# Interface substitutions in a nanobody against a Bacillus cereus YolD-like protein

The target was a YolD-like family protein from Bacillus cereus.

Target sequence: MSDNFIPRGRGMQKFLAFASMPEQFDGIRQLLQEQTKIDKPILDEQQKEEIERVLWQALRAQCEGDLYYFQAGYIHHEIVTIQRIDGQNQKILTTDTFQFKHWFSFDDIVNFHIST

The site combined a helical face, bearing several charged side chains and a tryptophan, with neighbouring strands and the short helical turn between them. The binder was a nanobody (VHH), whose loops CDR1, CDR2 and CDR3 sat on a single framework.

Starting design: QVQLQESGGGLVQAGGSLRLSCAASERTFGISPMGWFRQGPGKEREFAAAIRLLSGRTYYADSVKGRFTISRDNDKNTVYLQMNSLKPDDTAVYYCAAARGYMYGGYEPAEKYDYWGQGTQVTVSS

Co-folded model of the target and the binder:
Amino acid sequence: MSDNFIPRGRGMQKFLAFASMPEQFDGIRQLLQEQTKIDKPILDEQQKEEIERVLWQALRAQCEGDLYYFQAGYIHHEIVTIQRIDGQNQKILTTDTFQFKHWFSFDDIVNFHIST
Amino acid sequence: QVQLQESGGGLVQAGGSLRLSCAASERTFGISPMGWFRQGPGKEREFAAAIRLLSGRTYYADSVKGRFTISRDNDKNTVYLQMNSLKPDDTAVYYCAAARGYMYGGYEPAEKYDYWGQGTQVTVSS
């Protein structure tokens, strides 16, 4: 209770009142994380067109961009350079600041803009 | 270099349907739109349809809108042109085309496309 903050299932509120044990505290933390998940954002056609335009711009310029993507109930943020655009499979290849490569589905991309 | 191969042309009666296919080489990274152009006897090559491969957005010439549908295959390097309600005026050699990078502005100018197939004949009889 003193090192956390929390949540909100009815049973988990009772645990907060009695939470002096690590296992109860971990269960409350897990429940809170589930309660903070969001639905996947729905992009309209204009938003998708702008994301595509900027992805191609970043690919050509080989500059860093801020990628926002949806995964497992959360929007994640990474700074990446675009290495390939695979339109046939609707995905993009990126490298992060540690030079690791990762493929992202275009359908999972919420926003992308060139870093300033 | 990207290589494009059309198939599916042939002879069909007016009111009929055909589906054209365009297969791209296995390594087609960097291609933004693919599309179809056609050239009737004694005419200049004209735009029919295009699709942006990444987003799937489609574009059509007014003369084919509502009758033709361009689509992409999620599992293959292939783009399709479904042609319905065919008219004798649709008789032409149909060419697949593709362009590298993002295409700004309109999709109709043939000079914006970097790669072309050899064409497939479509003949629509009365």
């Amino acid at each position: 209770m003193s090192d956390n903050f929390i949540p909100r299932g009815r049973g988990m509120q009772k645990f907060l009142a009695f939470a002096s044990m690590p296992e109860q505290f971990d269960g409350i933390r897990q429940l809170l994380q589930e309660q903070t998940k969001i639905d996947k954002p729905i992009l309209d056609e204009q938003q998708k067109e702008e994301i595509e335009r900027v992805l191609w711009q970043a690919l050509r310029a080989q500059c860093e961009g801020d990628l926002y993507y949806f995964q497992a109930g959360y929007i994640h943020h990474e700074i990446v350079t675009i290495q390939r655009i695979d339109g046939q499979n609707q995905k993009i290849l990126t490298t992060d600041t540690f030079q690791f490569k990762h493929w992202f589905s275009f359908d999972d991309i919420v926003n992308f803009h060139i870093s300033t | 270099q990207v290589q494009l191969q059309e198939s599916g042309g042939g002879l069909v009666q007016a009111g009929g349907s055909l589906r054209l296919s365009c297969a791209a080489s296995e390594r087609t990274f960097g291609i933004s739109p693919m599309g179809w152009f056609r050239q009737g006897p004694g005419k200049e090559r004209e735009f029919a349809a295009a699709i942006r491969l990444l987003s799937g957005r489609t574009y059509y010439a007014d003369s084919v809108k509502g009758r033709f549908t361009i689509s992409r295959d999620n599992d293959k390097n292939t783009v399709y042109l479904q042609m319905n309600s065919l008219k004798p005026d649709d008789t032409a050699v149909y060419y697949c085309a593709a362009a590298r990078g993002y295409m700004y502005g309109g999709y109709e100018p043939a000079e914006k496309y970097d790669y072309w197939g050899q064409g497939t004949q479509v003949t629509v009889s009365s």

Residues were numbered sequentially along each chain, without an antibody numbering scheme. All structures and all changes in binding were computed predictions, and none was checked by experiment.

The target's helical face included E45, K48, E49, E52, R53 and W56, while the strands and turn contributed the stretch from R84 to K91, with F106 nearby. In the starting model, the binder's CDR2 spanned both regions, CDR1 met the R84 strand and W56, and CDR3 rested on the helix. Each step made one or more substitutions in the incumbent, the best design up to that point, and was judged against it.

## The margins of the interface

In step 1, P33A + A110E gave a better predicted binder, which became the incumbent. Neither binder position, 33 in CDR1 or 110 in CDR3, kept a steady contact with the target before or after, so the contacts did not explain the gain. Removing a proline frees the backbone and adding a glutamate alters the charge, but the two effects were not separated.

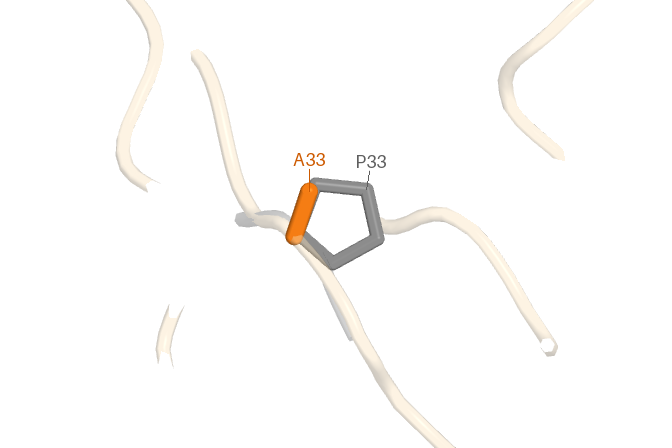
P33A, with no target residue near enough to draw, in the colours used for all close-ups: old side chain gray, new side chain orange and target residues blue. These views use one predicted model apiece and draw its polar contacts as dashes; a bond that most other predictions lack is treated as absent in the text.

Step 2, Y59D in CDR2, left computed binding about the same, and the incumbent was kept. The tyrosine had formed a hydrogen bond to target E49, whereas the shorter aspartate had no lasting partner. Elsewhere, binder R72 gained a hydrogen bond to the backbone of target G87, and binder L54 lost its packing on that glycine. Either the tyrosine's bond mattered little or these changes offset one another.

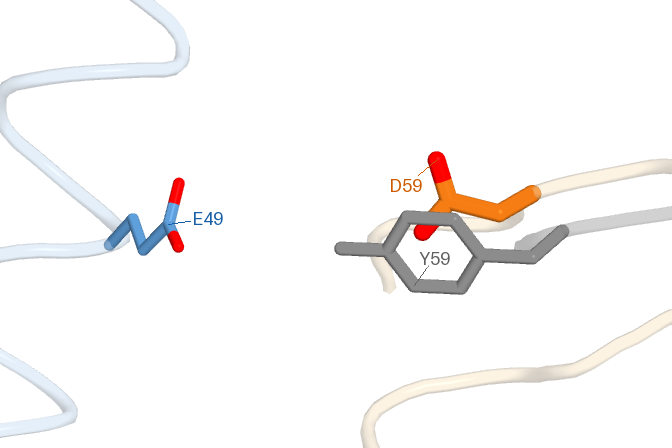
Y59D in the binder, shown with target E49.

With I31V in CDR1, step 3 was predicted to bind about as well as the incumbent and was not carried forward. Isoleucine and valine both only grazed target W56. Shortening a branched hydrophobic side chain by one carbon apparently changed little at so peripheral a position.

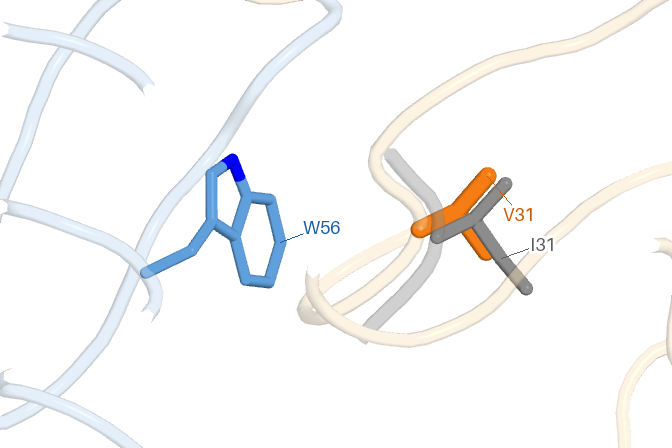
I31V in the binder, shown with target W56.

## CDR2 between the helix and the turn

Step 4 introduced L53I, and computed binding went down sharply. Binder L53 had lain against target G87, where the absence of a side chain exposes the backbone of the turn. The variant could not be placed reliably on the target, leaving no new contacts to interpret. Isoleucine matches leucine in size but branches closer to the backbone, which may have disturbed the shape of CDR2. Leucine was retained.

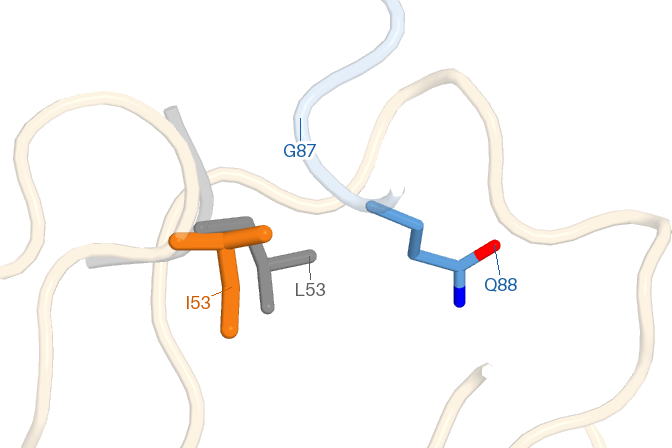
L53I in the binder, shown with target G87 and Q88.

L53S, in step 5, produced a far poorer predicted binder and was discarded. Serine still lay against target G87, but the surrounding contacts shifted. Binder R52 gained packing on target E49 and binder L54 gained a backbone hydrogen bond to target E52, while binder Y59 lost its bond to E49. Framework residues D73 and T78 also lost their backbone hydrogen bonds to target Q88. Taken with step 4, this suggested that leucine's particular shape helped seat the loop and adjacent framework on the turn, and that neither hydrophobicity nor contact with G87 was enough.

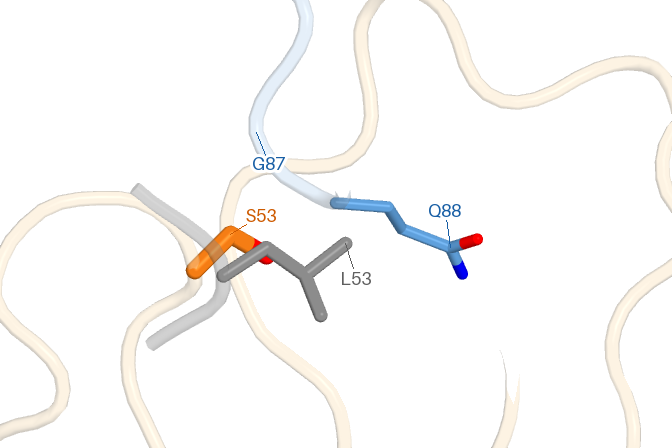
L53S in the binder, shown with target G87 and Q88.

The S55T variant of step 6 was predicted to bind better and became the incumbent. Serine had formed a hydrogen bond to target E52 and rested against F106. Threonine lacked that bond but packed against target K48, E52 and F106. Its extra methyl group probably gave a closer fit to the aromatic ring and the hydrocarbon stems of the charged residues, which offer nonpolar surface despite their polar tips.

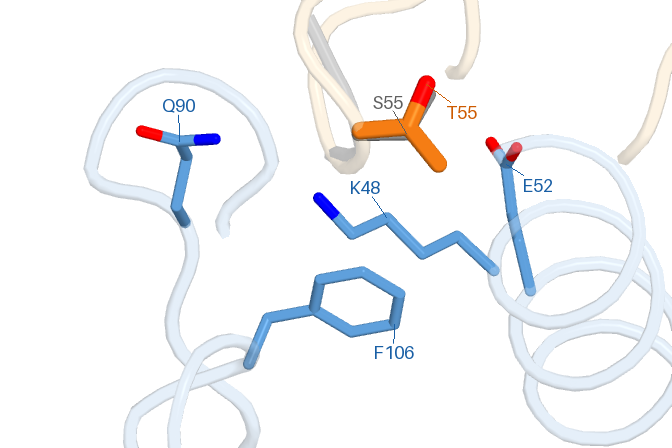
S55T in the binder, shown with target K48, E52, Q90 and F106.

## CDR1 at the target strand

Step 7 combined F29N + Y104Q, with essentially no change in computed binding, so the incumbent stood. In CDR1, F29 had lain across target R84 and D86. Asparagine gave up the D86 contact but stayed against R84 and formed a hydrogen bond to it. In CDR3, Y104 had packed against target R53, whereas glutamine made no steady contact. The new bond may have compensated for lost packing, although neither substitution was tested alone.

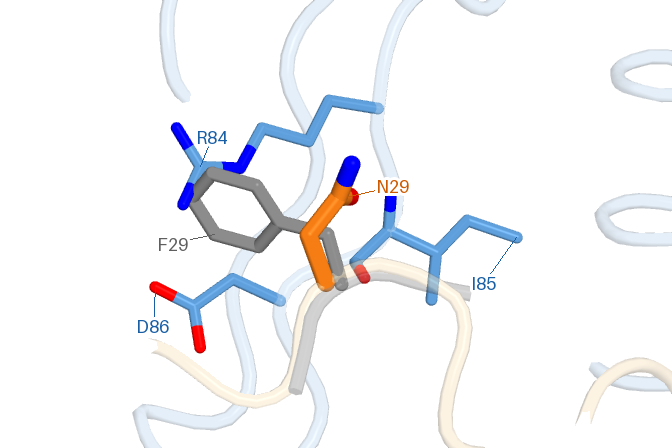
F29N in the binder, shown with target R84, I85 and D86.

Computed binding went far down with F29K in step 8, and phenylalanine was kept. Lysine still touched target R84, but it lost the packing on D86 and placed a positive charge beside the arginine. Because the asparagine variant had also lost D86 without an overall penalty, charge repulsion was the likelier cause. The nearby acidic D86 evidently did not make this position suitable for lysine.

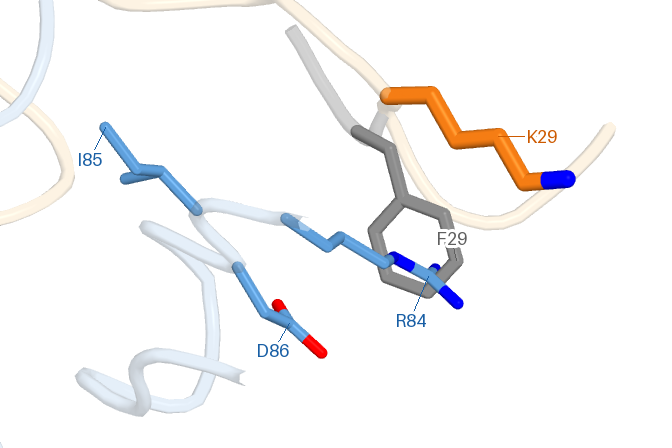
F29K in the binder, shown with target R84, I85 and D86.

## CDR2 along the helix

In step 9, R52N + Y59R was predicted to bind much worse and was not adopted. In the incumbent's model at this stage, binder R52 and Y59 only brushed target E52 and E49, respectively. N52 formed a hydrogen bond to E52, while R59 found no stable partner despite the acidic surface nearby. The backbone bonds from binder D73 and T78 to target Q88 disappeared, as did the packing of binder Y104 on target R53. These scattered losses suggested a shift in how the nanobody sat, which could not be assigned to either substitution.

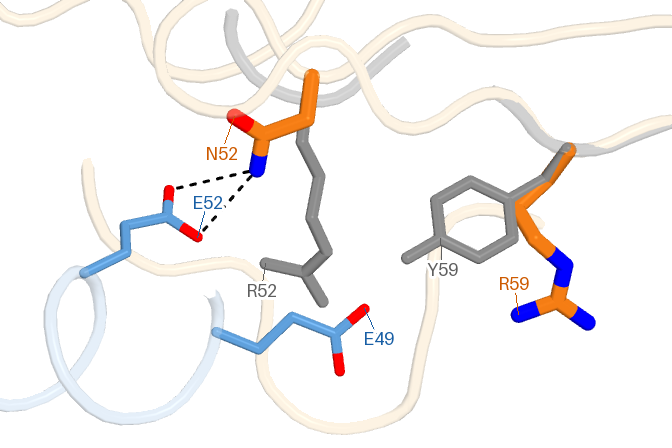
R52N + Y59R in the binder, shown with target E49 and E52.

Step 10, L54F, yielded a much poorer predicted binder, leaving the incumbent in place. L54 had bridged the site, packing against target E52, I85, G87, Q90 and F106 and making a backbone hydrogen bond to Q90. Phenylalanine kept E52 and F106 and reached I51 and L55 on the target helix, but lost I85, G87 and Q90. Framework K76 and T78 also lost backbone bonds to target Q88. The larger, rigid ring seemed to settle toward the helix at the expense of the strands and turn.

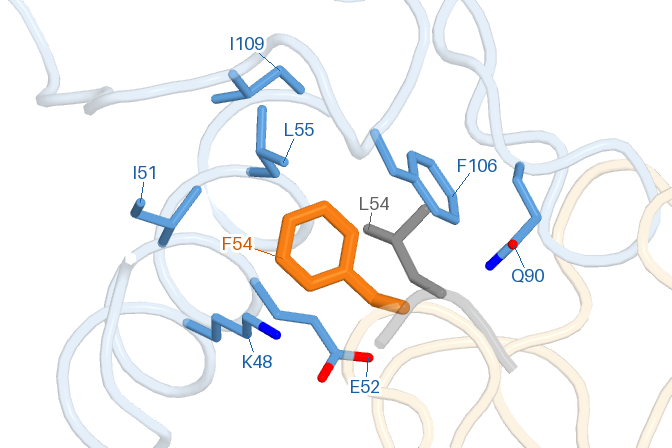
L54F in the binder, shown with target K48, I51, E52, L55, Q90, F106 and I109.

## CDR1 beside target W56

F29N + G30I, the pair in step 11, was predicted to bind worse and was dropped. N29 packed against target R84 without reaching D86, and the hydrogen bond seen in step 7 was absent. Binder G30 had made glancing contact with target W56 and I85, and isoleucine kept only the light touch on W56. In the starting model this glycine had formed a backbone-to-backbone hydrogen bond with I85, so a bulky side chain may have hindered close approach to the strand. The earlier tolerance of F29N also pointed toward G30I, but no variant isolated it.

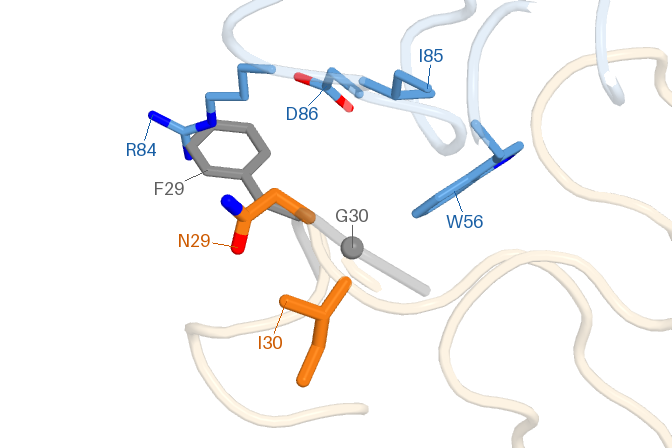
F29N + G30I in the binder, shown with target W56, R84, I85 and D86.

With S32N in step 12, computed binding went down, and serine was retained. Both side chains rested against target W56, but in the variant binder Y104 no longer packed on target R53. The larger amide may have crowded the region where CDR1 and CDR3 met the helix, although the local contact alone did not account for the result.

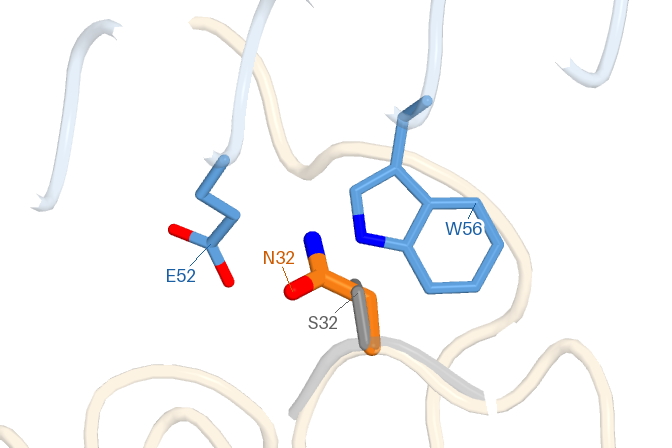
S32N in the binder, shown with target E52 and W56.

## CDR2 and the base of CDR1

Step 13 made the substitution L54P, which was predicted to bind far worse and was rejected. Whereas leucine had reached from target E52 and F106 across to I85, G87 and Q90, no dependable bound arrangement emerged for proline. Proline has a shorter reach, restricts the backbone and lacks an amide hydrogen, so it plausibly disrupted both packing and loop geometry. Together with L54F, this implied a closely fitted position.

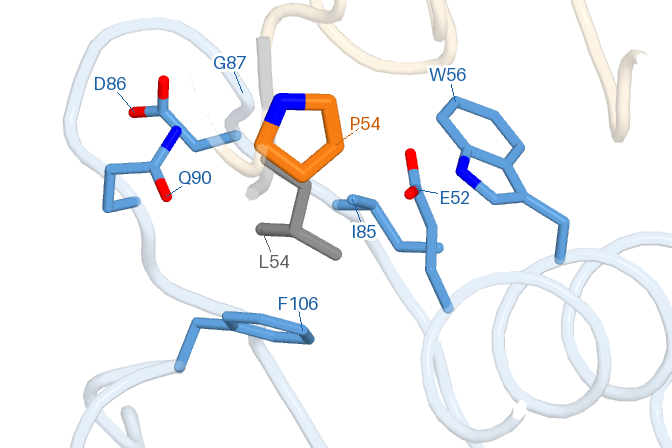
L54P in the binder, shown with target E52, W56, I85, D86, G87, Q90 and F106.

The M34T design of step 14 was a better predicted binder and took over as the incumbent. Neither methionine nor threonine at this CDR1 position touched the target consistently, so the contacts offered no explanation. This residue usually faces into the nanobody fold, and a smaller, branched side chain might have adjusted how the loop was supported.

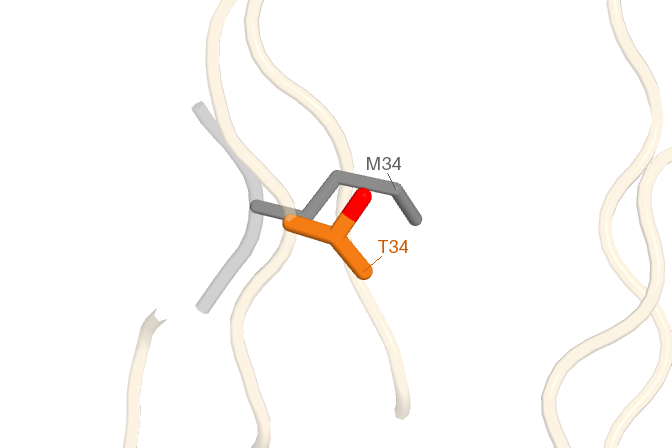
M34T in the binder, with no target residue near enough to draw.

In step 15, R57I in CDR2 left computed binding roughly level, and arginine was kept. Its salt bridge with target E49 gave way to isoleucine packing against E45 and E49, while binder R72 lost its hydrogen bond to the backbone of target G87. Exposed salt bridges often contribute little because water competes for both charges, and packing appeared to serve about as well here.

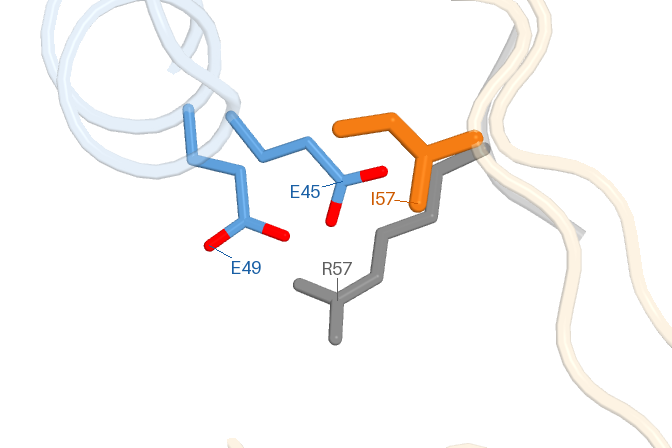
R57I in the binder, shown with target E45 and E49.

## The whole interface

The best design overall was the incumbent from step 14, carrying P33A + M34T + S55T + A110E. It was predicted to bind far better than the starting design, and its interface was modelled with confidence. Of the substituted residues, only T55 made steady contact with the target.

Final design: QVQLQESGGGLVQAGGSLRLSCAASERTFGISATGWFRQGPGKEREFAAAIRLLTGRTYYADSVKGRFTISRDNDKNTVYLQMNSLKPDDTAVYYCAAARGYMYGGYEPEEKYDYWGQGTQVTVSS

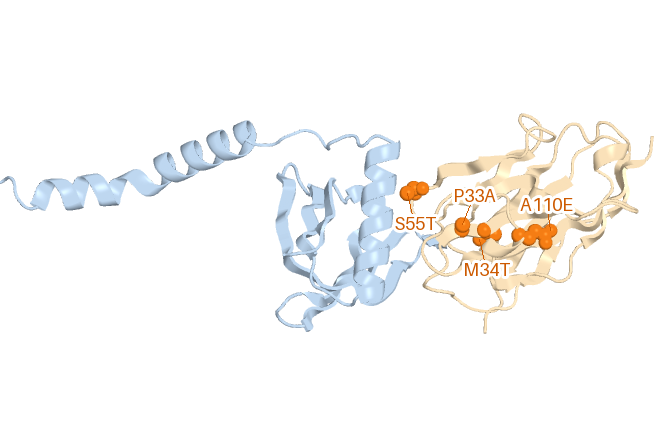
The final complex, with the target in pale blue, the binder in pale orange and the side chains that differ from the start as orange spheres.

The predictions favored a binder whose CDR2 fitted closely between the target's helix and turn. That meant leucine at 53 against target G87, leucine at 54 among E52, I85, Q90 and F106, and threonine at 55 against K48, E52 and F106. The framework also took part, with binder R72 bonding to target G87 and Q90, and binder D73 and T78 making backbone bonds to target Q88. Loss of bonds to Q88 recurred in much poorer predicted binders. On the helix, binder R52 paired with target E52 in the final model, and binder Y102, which was never varied, covered target E52, R53 and W56.

In CDR1, the predictions favored keeping small residues at 30 and 32, near target I85 and W56, and an uncharged residue at 29. Phenylalanine there packed against target R84, D86 and W103 in the final model, while asparagine was tolerated when paired with Y104Q. Binder positions 31, 57 and 59 each accepted the single substitution tried. Away from direct contact, T34 and the combination of A33 with E110 were preferred. The changes to avoid, by these predictions, were a positive charge at 29 beside target R84, added bulk at 32 and probably at 30, the R52N + Y59R pair, and reshaping either CDR2 leucine, even by a change as conservative as L53I.